# Substitutions in a minibinder against a Pam3 gp18-like baseplate plug protein

The target was a protein from Enterobacterales containing a cyanophage baseplate Pam3 plug gp18 domain, and the sequence used may represent only one domain of it.

Target sequence: MTAIIPLEQQPNQSLTIRLDNARYEITLKTLTAELMAISIARDDVLLVQNQRAMPGLLLLPNHLASRYGNFMFVTTNDEYPYYTAFGVGHELHYIPASEL

Starting minibinder, 63 residues: NLSYLDDGADLEITLEYKGQKVKFRAYPDEDGIRYAAELESGEVFESDDYEELKEIAKKEAEQ

In silico complex, binder last:
Amino acid sequence: MTAIIPLEQQPNQSLTIRLDNARYEITLKTLTAELMAISIARDDVLLVQNQRAMPGLLLLPNHLASRYGNFMFVTTNDEYPYYTAFGVGHELHYIPASEL
Amino acid sequence: NLSYLDDGADLEITLEYKGQKVKFRAYPDEDGIRYAAELESGEVFESDDYEELKEIAKKEAEQ
């Protein structure tokens, strides 16, 4: 099931959410006035840590997302994801394996 | 943002206000979805209005 992750308009946040058959922890931090970092753990296993948030790219490497879903930031005009626009043009999408 | 979910179950969001972390949860109640915020002190606030709860928690965390 494709889902939009319910991010807050806050510069530093984390959330725990169940997606399909896994419990994910997603952490977002502000690095600069224009750039955020994202960390993703699945069932307490860290998959990516402090990765620069970029639009239009699958966040997890193939070998880590093999039978599981993946994540992608979708933004207006391919802008770098930033917390001030979460929910109003910048979205983090979860894409289940069946749709990859 | 907890208010984006219909049932809110099994979702926890942690926000940070001036270095203090606050954990937010949503859970079903007889009258719909209710929200709780737990501060590092262990103090808990609850509300049916998530935006109101965030303001309360922010004020208390920044004291």
């Amino acid at each position: 099931m494709t889902a939009i992750i319910p991010l807050e308009q806050q510069p530093n946040q984390s959330l725990t959410i169940r997606l399909d058959n896994a419990r994910y922890e997603i952490t977002l931090k502000t690095l600069t006035a224009e750039l955020m970092a994202i960390s993703i753990a699945r069932d307490d296993v860290l998959l990516v840590q402090n990765q620069r948030a970029m639009p239009g790219l699958l966040l997890l490497p193939n070998h880590l997302a093999s039978r599981y879903g993946n994540f992608m930031f979708v933004t207006t005009n391919d802008e770098y994801p930033y917390y001030t626009a979460f929910g109003v043009g910048h979205e983090l999408h979860y894409i289940p394996a069946s749709e990859l | 943002n907890l208010s984006y979910l219909d049932d809110g179950a099994d979702l926890e969001i942690t926000l940070e206000y001036k270095g203090q972390k606050v954990k937010f949860r949503a859970y079903p109640d007889e009258d719909g979805i209710r929200y709780a915020a737990e501060l590092e002190s262990g103090e808990v606030f609850e509300s049916d209005d998530y935006e109101e709860l965030k303001e309360i928690a922010k004020k208390e965390a920044e004291q």

The site lay near the target's N terminus, where a loop bearing P6, E8 and Q10 led into a strand running from N12 to R18. The binder's first strand paired with it through backbone hydrogen bonds, from E12 to target T16 and from T14 to target S14. All structures and changes in binding described here were computed, and none was measured. Each trial modified the current lead, which was initially the starting design.

## Trial 1. N1E

The binder's first residue, N1, lay against target E8 and made backbone-mediated hydrogen bonds with target P6 and E8. Its replacement with glutamate was predicted to weaken binding. The variant could not be placed reliably on the target, so repulsion between the new carboxylate and target E8 remained only a possible cause.

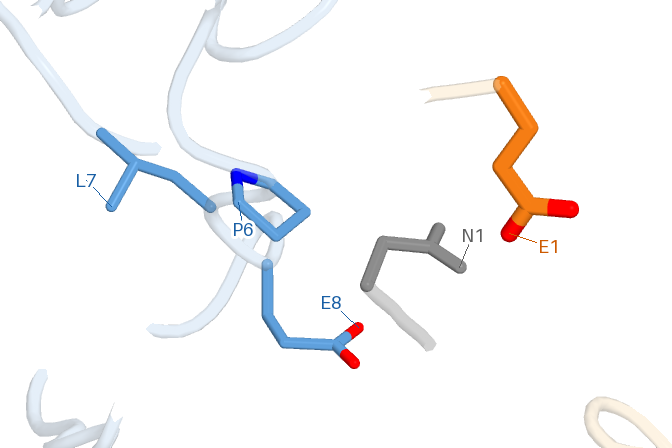
N1E overlaid on the earlier pose near target P6, L7 and E8, with the old side chain in gray, the new one in orange and target residues in blue. Each close-up shows one of several predicted models, with close polar atoms joined by dashes; the discussion ignores those that don't recur across predictions.

## Trial 2. E12D

This substitution shortened binder E12, whose backbone paired with target T16, while preserving its charge. The variant was a poorer predicted binder, and its binding geometry was uncertain. Aspartate generally suits β-strands less well than glutamate does and may have unsettled the pairing.

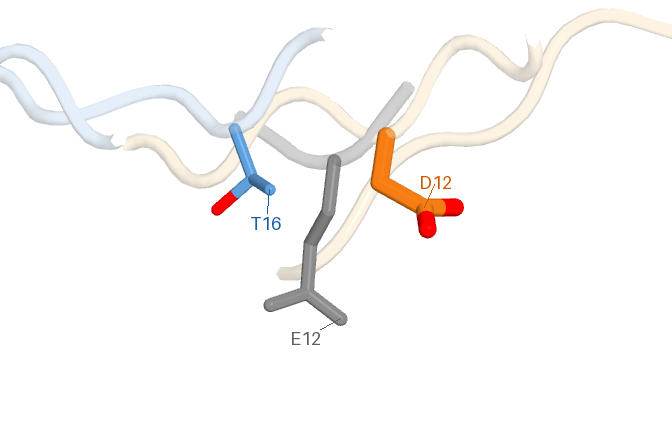
Binder E12D beside target T16.

## Trial 3. T14V

Binder T14, which hydrogen-bonded through its backbone to target S14, was exchanged for the similarly shaped valine. Predicted affinity was essentially unchanged, and threonine was kept. Valine made the same backbone bond, suggesting that the hydroxyl contributed little.

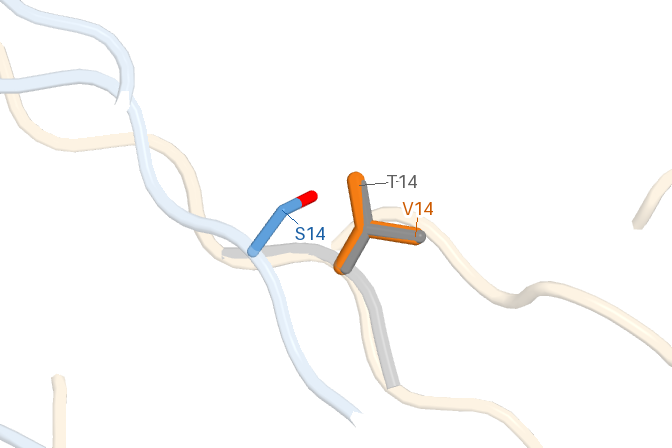
Binder T14V beside target S14.

## Trial 4. D10I

D10, early in the binder's first strand, made only glancing contact with target T16, I17 and R18. Isoleucine here was expected to enhance affinity greatly, and the variant became the current lead.

I10 itself only grazed target I17, but the binder's N-terminal loop changed partners. N1 exchanged its backbone-mediated bonds to target P6 and E8 for a hydrogen bond to target D20, and Y4 left target P6. Binder L2 settled against target I17, while S3 formed a backbone bond with target R18. The benefit was therefore probably indirect: a β-branched, nonpolar residue may have steadied the strand and allowed the loop to lie along the target.

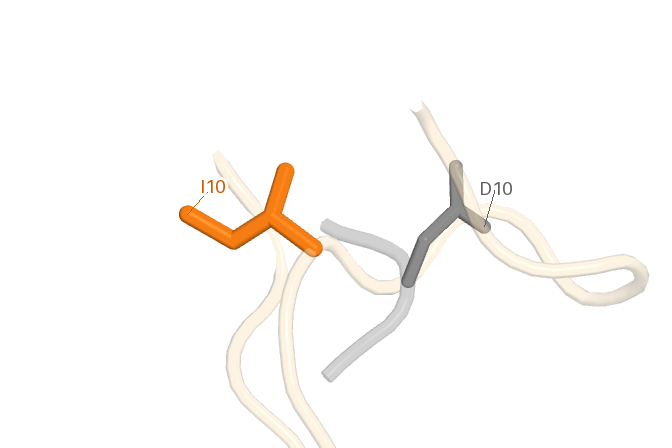
Binder D10I, with no target residue near enough to be drawn.

## Trial 5. E12A and E16A

Two glutamates in the binder's first strand were changed to alanine: E12, paired with target T16, and E16, which brushed target Q10. Together they were predicted to diminish binding. A12 kept the backbone bond, and A16 lightly touched target Q10 and N12. These contacts did not explain the loss, which could not be assigned to either substitution.

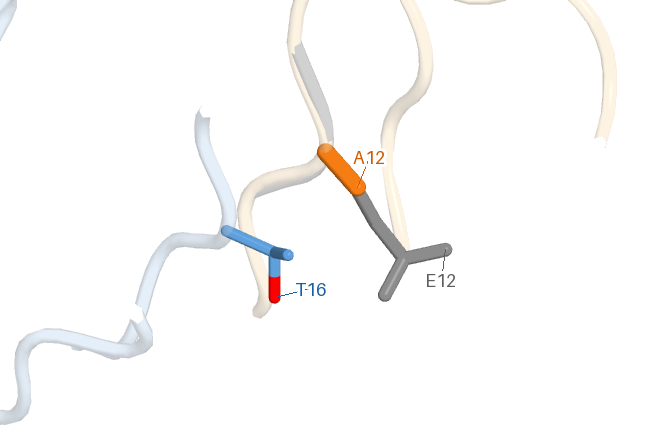
Binder E12A beside target T16.

## Trial 6. N1Q

In the current lead, binder N1 rested against target D20 and hydrogen-bonded to it. Lengthening it to glutamine left predicted binding about the same, and the change was not adopted. Q1 had no persistent partner, and the contacts of binder L2 with target I17 and of the S3 backbone with target R18 were also lost. This exact loop arrangement was apparently dispensable at this stage.

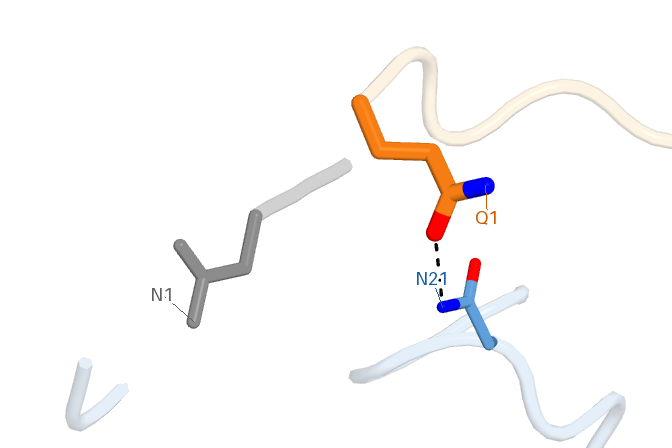
Binder N1Q near target N21, with the earlier binder overlaid on the new pose.

## Trial 7. Y17H

Y17, at the far end of the binder's first strand, made marginal contact with target Q10. Histidine in its place was expected to reduce affinity sharply. No dependable model of the complex emerged. Given how little the tyrosine touched the target, its larger ring may have mattered mainly to the binder's own fold.

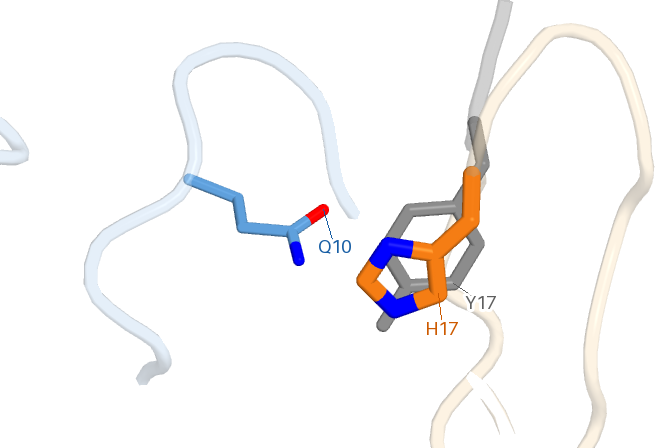
Binder Y17H near target Q10.

## Trial 8. Y4E and E12K

Both binder positions engaged the target through backbone-mediated hydrogen bonds, loop residue Y4 with R18 and strand residue E12 with T16. The double variant was a better predicted binder and became the current lead.

Both bonds persisted, the K12 side chain lay against target T16, and binder L5 gained contact with target R18. The hydrogen bonds from binder N1 to target D20 and from S3 to target R18 were lost, as was the packing of I13 against target E8. An acidic residue near target R18 and lysine's long aliphatic stem could each have helped, but their effects were not separated.

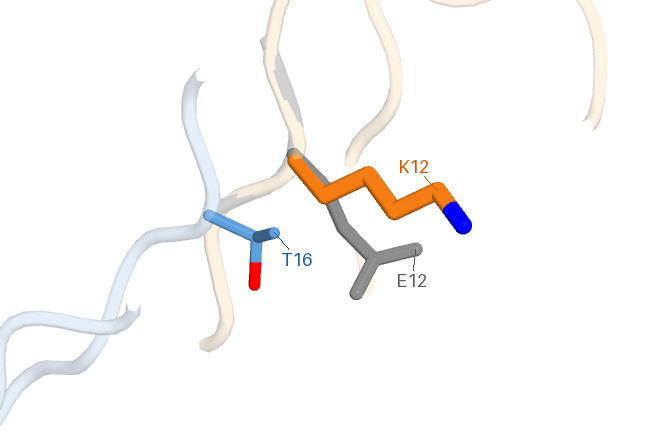
Binder E12K beside target T16.

## Trial 9. Y50R

Y50, on the binder's helix, lay against target E8 and hydrogen-bonded to it. Arginine at this position was predicted to weaken binding severely, and the variant had no well-defined placement. Although a positive charge might seem to suit a glutamate partner, it probably could not replace the packing of the aromatic ring.

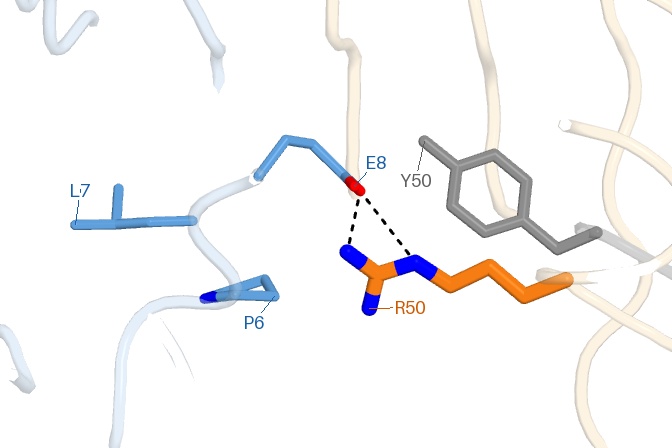
Binder Y50R near target P6, L7 and E8.

## Trial 10. K12E and I13R

Binder K12, which touched target T16 and paired with its backbone, reverted to glutamate. Its neighbor I13, in light contact with target P6, E8, S14 and L15, became arginine. The combination was expected to reduce affinity.

E12 retained only the backbone bond. R13 formed a salt bridge with target E8, hydrogen-bonded to the backbone of target P6 and lay against target E8 and L15, while binder E16 gained a hydrogen bond with target Q10. The cost of burying a charge among nonpolar residues, or the loss of lysine's packing, may have outweighed these additions.

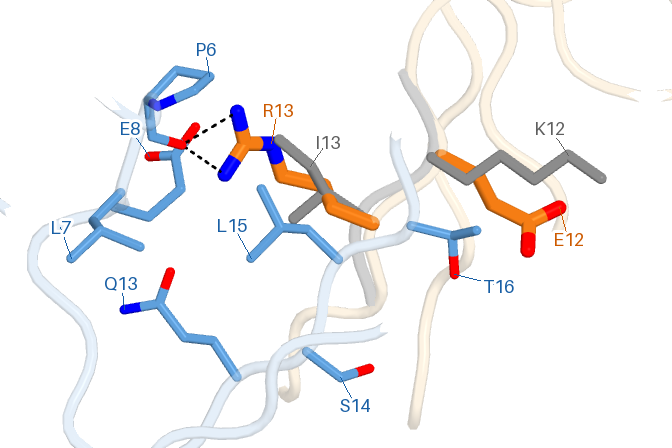
Binder I13R and K12E with target P6 to E8 and Q13 to T16.

## Trial 11. L5F

L5, in the binder's N-terminal loop, nestled among target T16, I17, R18 and R23. The phenylalanine variant was a much poorer predicted binder. F5 touched the same four residues, so the contacts offered no explanation, although a larger, rigid ring may have fitted this patch less well.

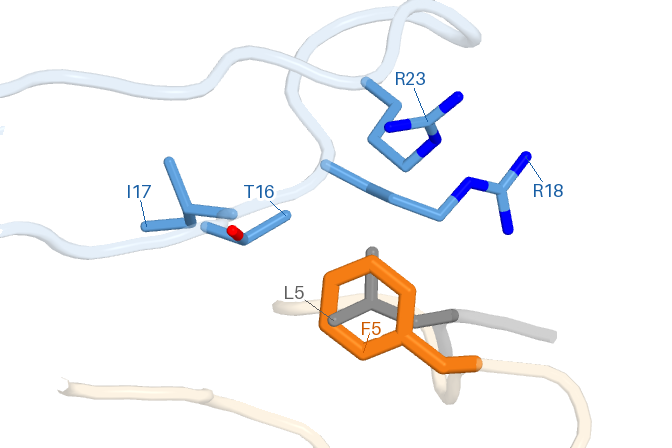
Binder L5F among target T16, I17, R18 and R23.

## Trial 12. Y50V and K54R

These two residues of the binder's helix both held target E8, Y50 by packing and a hydrogen bond and K54 by a salt bridge. Changing them together was predicted to diminish binding greatly, and the complex could not be modelled with confidence. Valine lacks tyrosine's reach and hydroxyl, and a need for that side chain would agree with trial 9, but K54R may also have contributed.

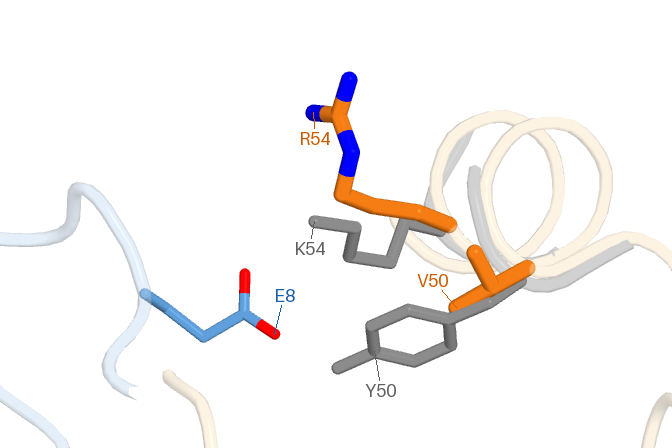
Binder K54R and Y50V overlaid on the earlier pose beside target E8.

## Trial 13. L2E

Binder loop residue L2 rested on target I17. A glutamate here was expected to reduce affinity substantially. E2 found no lasting contact, and binder S3 no longer lay against target R18. A carboxylate was probably a poor match for the nonpolar isoleucine and loosened the start of the loop.

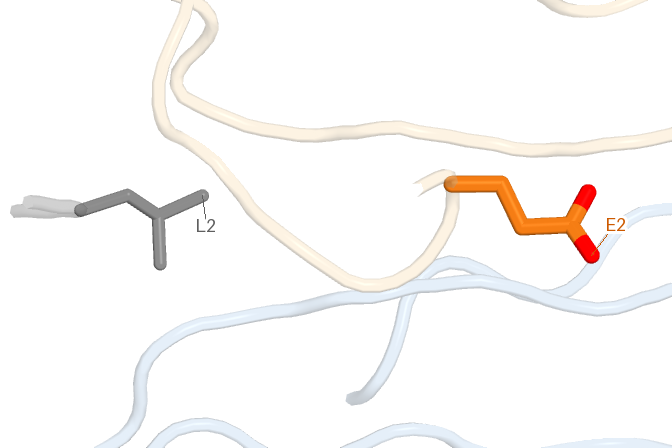
Binder L2E, with the earlier binder overlaid on the new pose and no target residue near enough to be drawn.

## Trial 14. S3P

S3, the next residue in the binder's loop, lay against target R18. Proline was predicted to strengthen binding, and this variant became the current lead. P3 kept the same partner and added no new one. By restricting the backbone, proline may have held the loop closer to its bound shape.

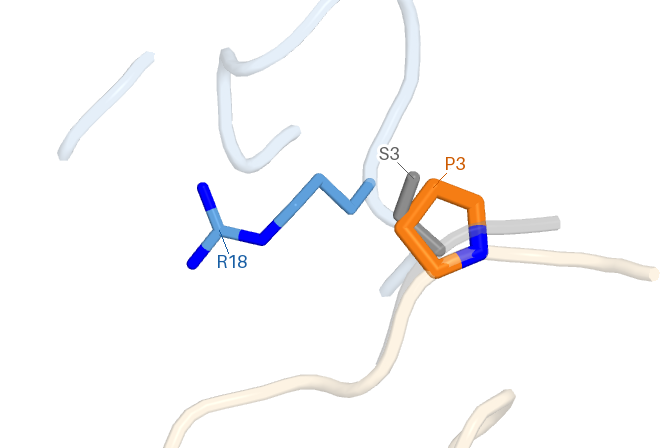
Binder S3P beside target R18.

## Trial 15. L11N

L11, in the binder's first strand, made nonpolar contacts with target P6 and I17. Asparagine gave a far poorer predicted binder.

N11 made a backbone bond with target T16 but lost the packing. In the binder's loop, L2 left target I17, and P3 and the E4 backbone lost their contacts with target R18, although E4 gained a salt bridge to it. Binder D7 hydrogen-bonded to the backbone of target D20, bringing two negative charges together. The leucine probably anchored a hydrophobic cluster that these polar interactions could not replace.

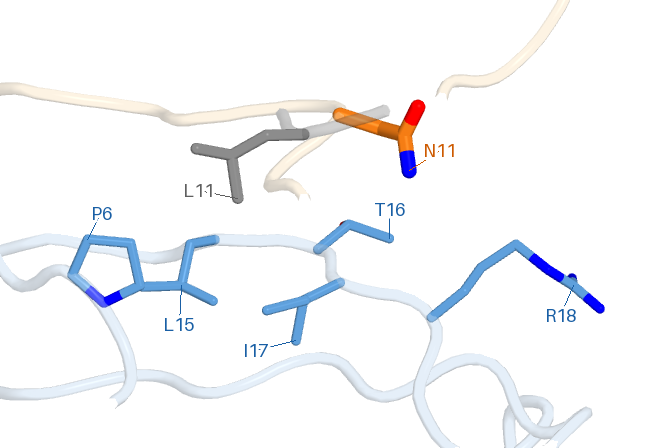
Binder L11N with target P6 and L15 to R18.

## Trial 16. S41N

S41 lay in a binder loop that made no persistent contact with the target. Asparagine had no appreciable effect on predicted binding and was not carried forward. N41 likewise had no stable partner, consistent with a position outside the interface.

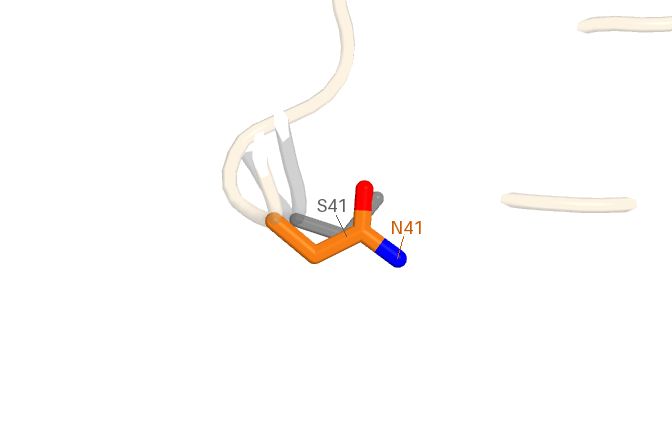
Binder S41N, with no target residue close enough to show.

## Trial 17. Y17E

Binder strand residue Y17, still only skimming target Q10, was this time changed to glutamate. The substitution was predicted to weaken binding, even though E17 hydrogen-bonded to target Q10 and binder E16 gained a backbone-mediated bond to the same residue. As with histidine, the loss may have reflected a role for tyrosine in supporting the binder's structure.

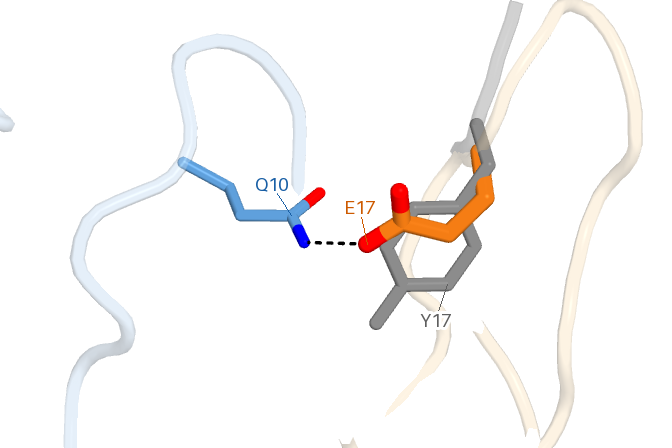
Binder Y17E near target Q10.

## Trial 18. L5F

The substitution from trial 11 was repeated with P3 now present, and binder L5 again started out against target T16, I17, R18 and R23. It was expected to reduce affinity markedly. F5 retained those neighbors, but the salt bridge between binder D6 and target R18 was lost. Both results were consistent with a patch better shaped for leucine than for an aromatic ring.

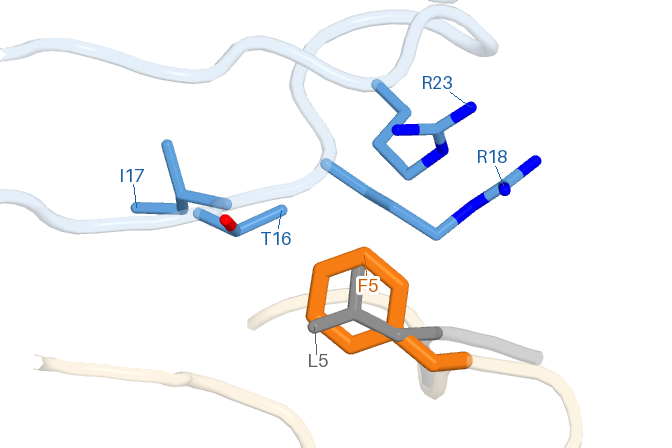
Binder L5F with target T16, I17, R18 and R23.

## The final design and what the target favors

The best design was that of trial 14, carrying S3P, Y4E, D10I and E12K. It was a far better predicted binder than the starting design, and its interface was modelled with confidence.

Final sequence: NLPELDDGAILKITLEYKGQKVKFRAYPDEDGIRYAAELESGEVFESDDYEELKEIAKKEAEQ

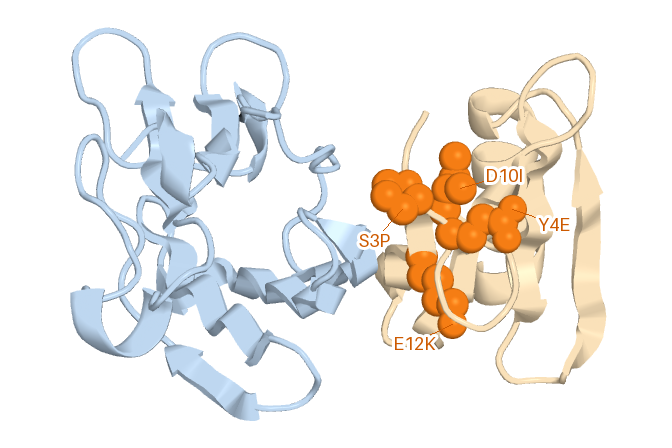
The final complex, with the target in pale blue, the binder in pale orange and side chains that differ from the start as orange spheres.

The predictions favored a binder strand paired with target T16 and S14 through the backbone at positions 12 and 14. Threonine and valine served equally at 14, and isoleucine in place of aspartate at 10 gave the largest gain. Binder L11 supplied nonpolar packing against target P6 and I17, while L15, never varied, lay against target E8 and Q10.

On one side of this strand, the models favored a loop lying over target I17 and R18, with leucines at binder positions 2 and 5, proline at 3 and a salt bridge from D6. Binder E4 and K12 were favorable as a pair. On the other side, target E8 was best met by a tyrosine at binder position 50 together with a lysine at 54. Tyrosine was also preferred at 17 despite its scant contact.

The predictions disfavored charged or polar replacements for binder L2 and L11, an aromatic ring at 5, aspartate at 10 or 12 and arginine at 50. Arginine at 13 was also unfavorable, at least alongside K12E. Added hydrogen bonds and salt bridges did not improve predicted binding in variants that gave up a nonpolar or aromatic side chain to make them.